Engineer: This site mixes arginines, which invite charge pairing, with hydrophobic and aromatic side chains, which invite packing. How does a binder satisfy both on a Fur family transcriptional regulator from Cytophagales?

The target sequence is: MPLTARINETLARHALRATPIRRQVLQVLLSRPYALSSNDIEQALGEAGIDRITLYRTLRTFEQQGVIHRVIDATDIIRYAACATGCTEHAHHDNHVHFKCTACQHTYCLNQVSIPPVVLPGRFQAERSDYLMSGVCSQCRPAA

The starting 85-residue minibinder is: NLESLERLIRRLNPREFRILRRLLRRGAGGDKDARYQAYEFLDRAGARIADSPEEAEMFFNIFDMLFRQRGVREFDAIMRRRARQ

Analyst: All structures and binding changes here are computed, and none is confirmed by measurement. The binder's third and fourth helices face the target's helical residues, including R52, I53, Y56, R57 and R60, along with strand residue R70 and nearby loops. Each variant is compared with the parent sequence, the best design so far.

Engineer: Evaluate the effect on affinity of the binder swap Q37R.

Analyst: Predicted affinity falls sharply. Q37, on the third helix, only grazes the target's loop residues D76 and I77. Arginine yields no reliable pose, which such light contact does not explain.

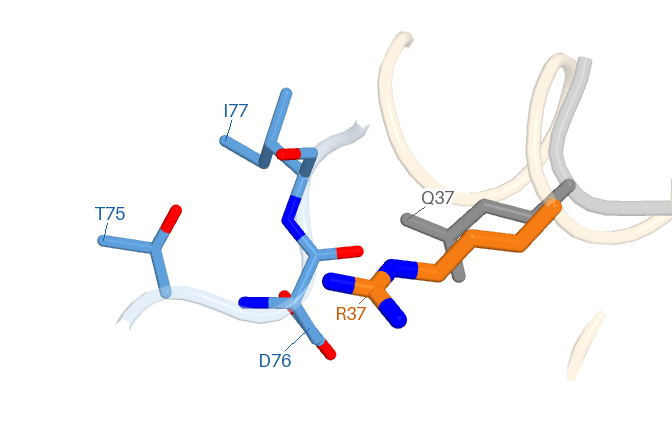
Q37R laid onto the parent's pose near target T75, D76 and I77, with the old side chain gray, the new one orange and target residues blue. The close-ups each come from a single predicted structure, whose polar contacts are dashed; the text follows the consensus of the predictions, so the two can differ.

Engineer: Could R26F give the binder a tighter hold?

Analyst: No, a much looser hold is predicted, without a dependable pose. R26, on the second helix, just brushes target D76. Phenylalanine may forfeit a charge attraction there.

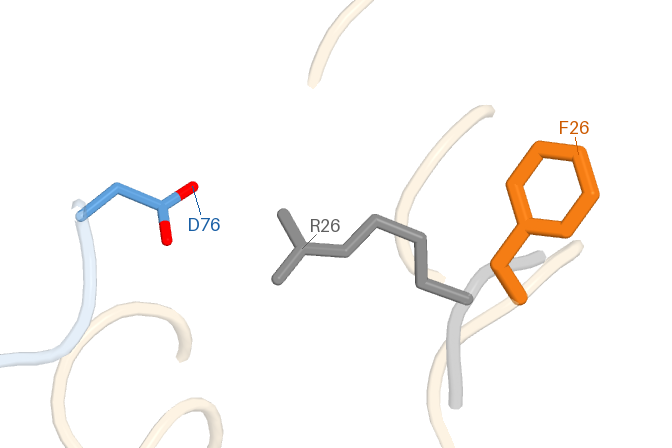
R26F laid onto the parent's pose near target D76.

Engineer: Were the binder to carry D33I, how would it fare?

Analyst: Likely far worse than the parent. D33, on the third helix, hydrogen-bonds to target S37 and rests against I77. Isoleucine cannot make that bond, which may be why no trustworthy pose emerges.

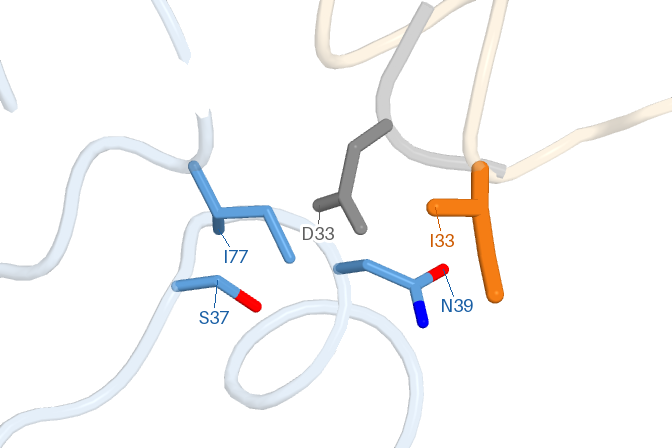
D33I with target S37, N39 and I77.

Engineer: Evaluate the effect of Y36I.

Analyst: Predicted affinity drops steeply, leaving the pose uncertain. The binder's Y36, one turn along, lies against target S38, N39, R52 and L55 and hydrogen-bonds to E42. Isoleucine lacks the broad ring and the hydroxyl, and either loss could matter.

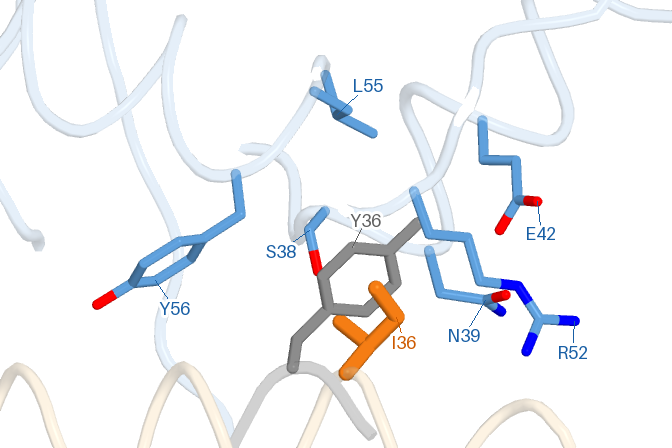
Y36I with target S38, N39, E42, R52, L55 and Y56.

Engineer: Could R35K tighten the hold?

Analyst: No, the modelled hold is far looser, with no convincing pose. R35, also on the third helix, sits against target R52 despite their like charges. Flat guanidinium groups can stack, so lysine may keep the repulsion while losing that fit.

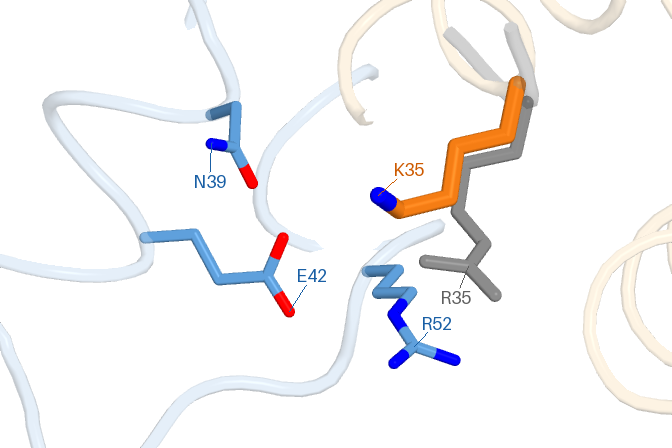
R35K with target N39, E42 and R52.

Engineer: How would a variant with E57W fare?

Analyst: Likely worse than the parent. The binder's E57, on the fourth helix, forms a salt bridge with target R57. Tryptophan leans on that arginine instead, apparently a poor trade, and binder D33 loses its bond to target S37.

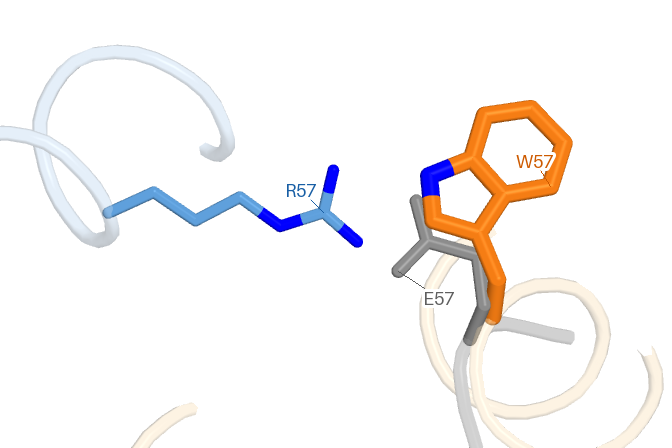
E57W with target R57.

Engineer: What does D33L do to affinity?

Analyst: Predicted affinity decreases greatly, and no reliable pose remains. Leucine resembles aspartate in shape but cannot bond to target S37, suggesting that shape alone is insufficient.

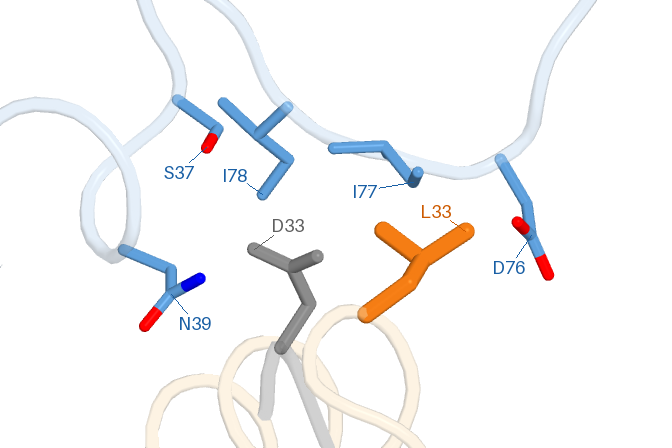
D33L laid onto the parent's pose near target S37, N39, D76, I77 and I78.

Engineer: Could D33Y give a tighter hold?

Analyst: No, a far looser one is expected, again with an unsettled pose. Tyrosine can hydrogen-bond, but its hydroxyl reaches much farther out. The spot beside target S37 seems to need a short polar group.

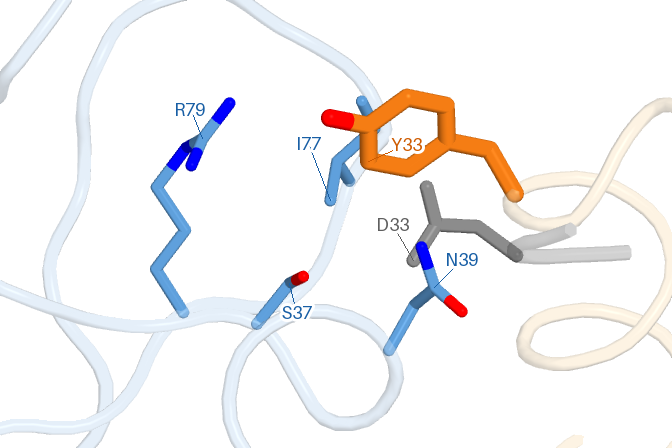
D33Y laid onto the parent's pose near target S37, N39, I77 and R79.

Engineer: Were the binder to carry N61Q, how would it compare?

Analyst: Likely better than the parent. N61, on the fourth helix, scarcely reaches target I53, whereas glutamine settles against it. The extra methylene plausibly closes the gap while keeping a polar tip. N61Q joins the parent sequence.

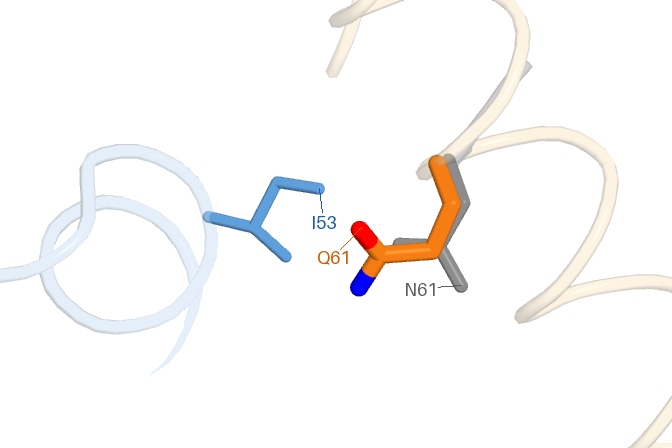
N61Q with target I53.

Engineer: Evaluate the effect of A28V.

Analyst: Predicted affinity decreases. Neither residue at this second-helix position keeps contact with the target, so the effect is presumably indirect. Binder Y36 gains packing on target Y56, and binder D64 pairs with target R52. However, binder R68 approaches that same positive charge, and D33 loses its bond to target S37.

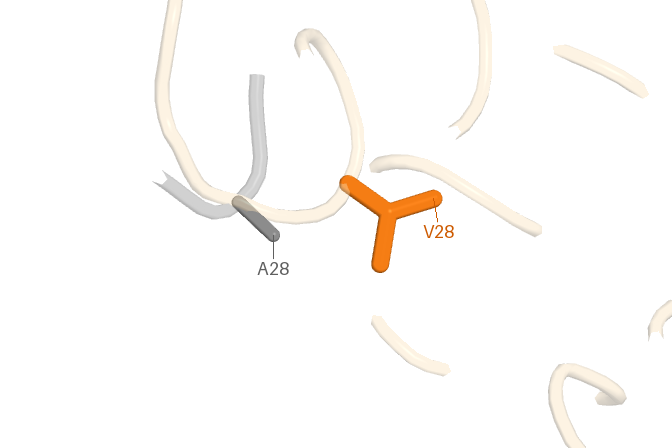
A28V, with no target residue close enough to draw.

Engineer: Could F59Q tighten the hold?

Analyst: Yes, a tighter hold is predicted. This fourth-helix position has no lasting target contact before or after. Binder D33 gains packing against target N39, but the contacts don't reveal how the swap helps. F59Q is carried forward.

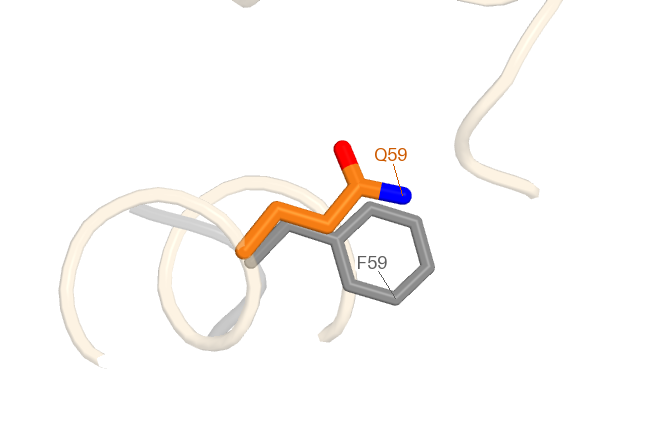
F59Q, with no target residue close enough to draw.

Engineer: How would Q37R fare in this updated parent?

Analyst: Likely far worse. Q37 now hydrogen-bonds to the backbone of target D76. Arginine keeps that bond and adds packing on I78, but binder D33 loses its bonds to target S37 and the N39 backbone, along with its packing on N39. That disruption probably outweighs the local gain.

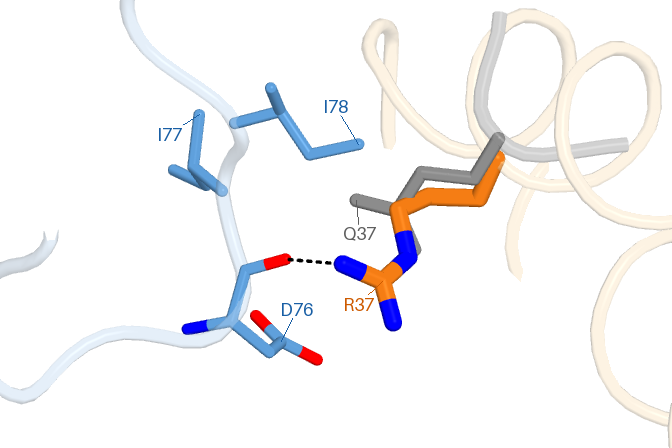
Q37R with target D76, I77 and I78.

Engineer: Evaluate the effect of D43E.

Analyst: Predicted affinity falls sharply, with no credible pose. D43, on the third helix, touches and hydrogen-bonds to target Y56 while forming a salt bridge with R60. Glutamate keeps the charge but may overshoot that arrangement.

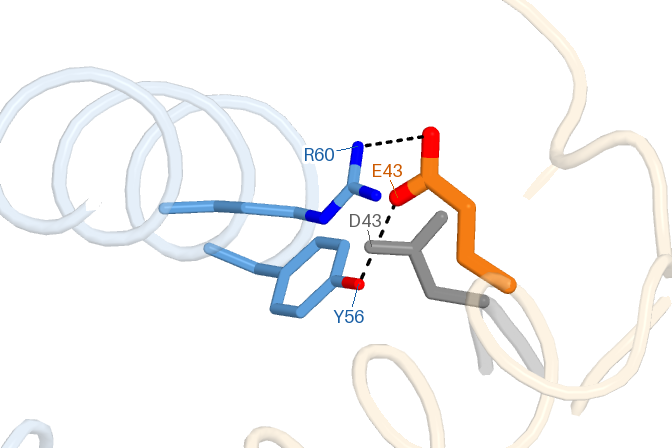
D43E with target Y56 and R60.

Engineer: Could F60Y give a tighter hold?

Analyst: No, the computed hold is looser. The binder's F60, on the fourth helix, nestles against target I53 and Y56, but tyrosine keeps only I53. The hydroxyl may displace the ring. New packing of binder Y36 on target Y56 and binder D43 on target R60 apparently fails to compensate.

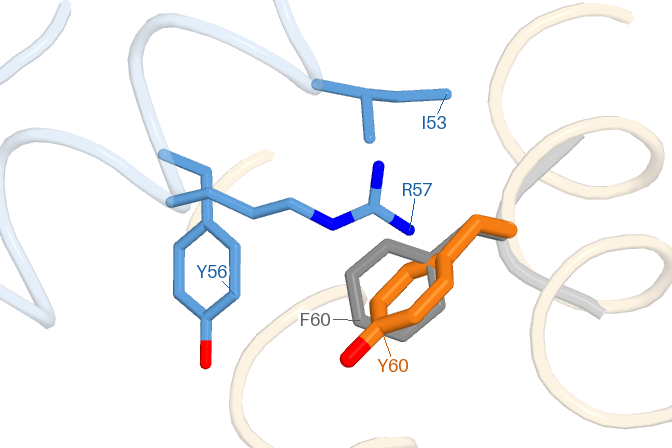
F60Y with target I53, Y56 and R57.

Engineer: Were the binder to carry Q61F, how would it fare?

Analyst: Likely far worse than the parent, where Q61 now only skims target I53. Phenylalanine presses against I53, and binder D43 gains packing on target R60, while D33 loses packing on target N39. These shifts hardly explain so large a drop, though the ring may be too bulky.

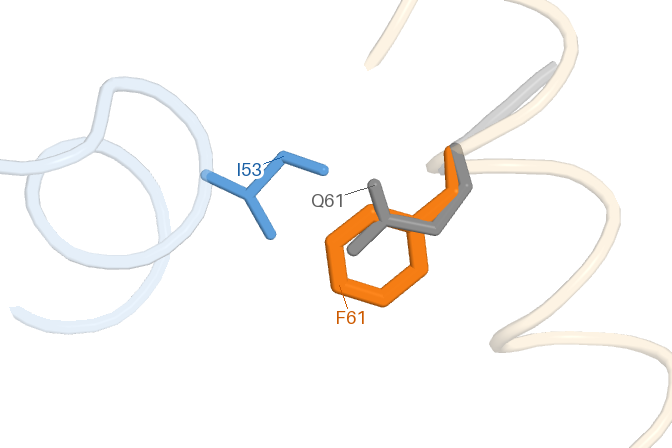
Q61F with target I53.

Engineer: What does Y39W do to affinity?

Analyst: Predicted affinity decreases steeply, and the pose becomes unreliable. The binder's Y39, on the third helix, fits against target R52, I53 and Y56. Tryptophan's wider ring system probably crowds that space.

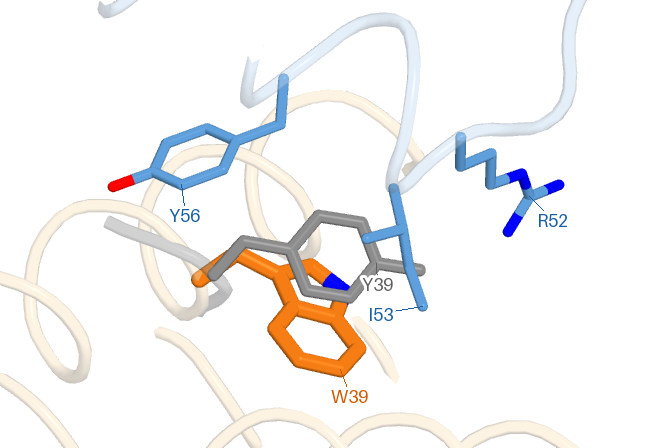
Y39W with target R52, I53 and Y56.

Engineer: Could E40D tighten the hold?

Analyst: Yes, the predicted hold is tighter. E40, on the third helix, rests on target Y56 and forms a salt bridge with R70. Aspartate retains those contacts, adds a hydrogen bond to Y56 and meets I78, which binder Q37 now contacts too. The shorter chain seems to position the carboxylate better. E40D enters the parent sequence.

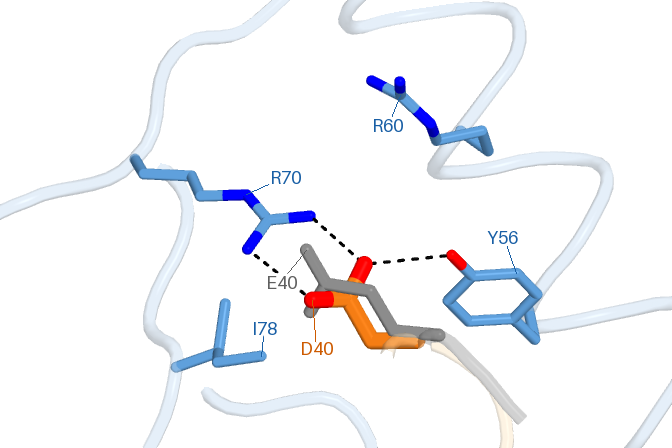
E40D with target Y56, R60, R70 and I78.

Engineer: With D40 in place, how would Q37R fare?

Analyst: Likely on par with the parent, so Q37 stays. Either side chain bonds to target D76's backbone and lies against I78. Binder D33 loses packing on target N39 but keeps its hydrogen bonds this time, which may explain the tolerance. A swap's effect can depend on the surrounding sequence.

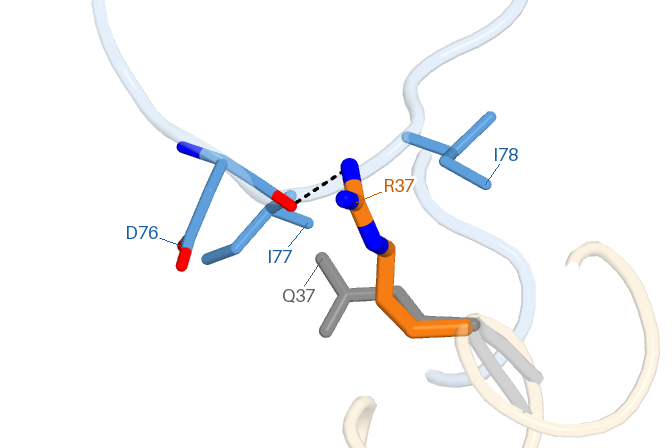
Q37R in the D40 parent, with target D76, I77 and I78.

Engineer: Which design comes out best overall?

Analyst: The one carrying E40D, F59Q and N61Q. It is predicted to bind far better than the starting design, with a confidently modelled interface.

Its sequence is: NLESLERLIRRLNPREFRILRRLLRRGAGGDKDARYQAYDFLDRAGARIADSPEEAEMQFQIFDMLFRQRGVREFDAIMRRRARQ

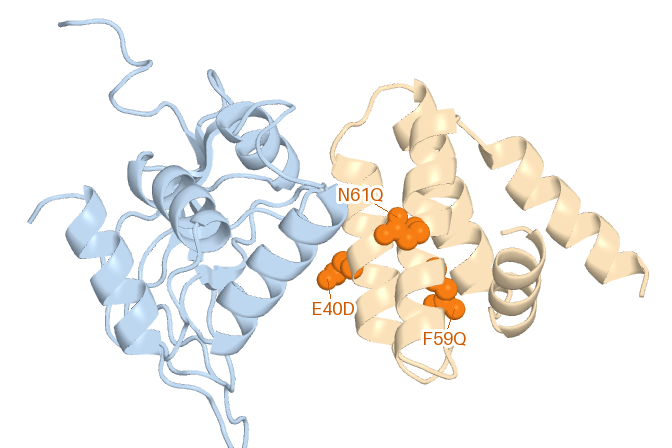
The final complex, with the target pale blue, the binder pale orange and side chains that differ from the start as orange spheres.

Engineer: What does this target want from a binder?

Analyst: The predictions favor precisely sized acids around an aromatic core. They favor aspartate at binder position 33 for target S37 and N39, at 40 for Y56 and R70, and at 43 for Y56 and R60, plus glutamate at 57 for target R57. Binder Y36, Y39 and F60 cover the patch around target R52, I53, L55 and Y56, with Y36 also bonding to E42. At the margins, the predictions prefer binder R26 and R35, a small residue at 28, and glutamine at 59 and 61. Glutamine also suits 37, where arginine at best breaks even.

They disfavor replacing the acids at 33 and 57 with hydrophobic or aromatic groups, lengthening D43, removing the ring at 36, and adding bulk at 39 or 60 or a ring at 61. Extra packing is no sure gain, especially when binder D33 loses its bond to target S37.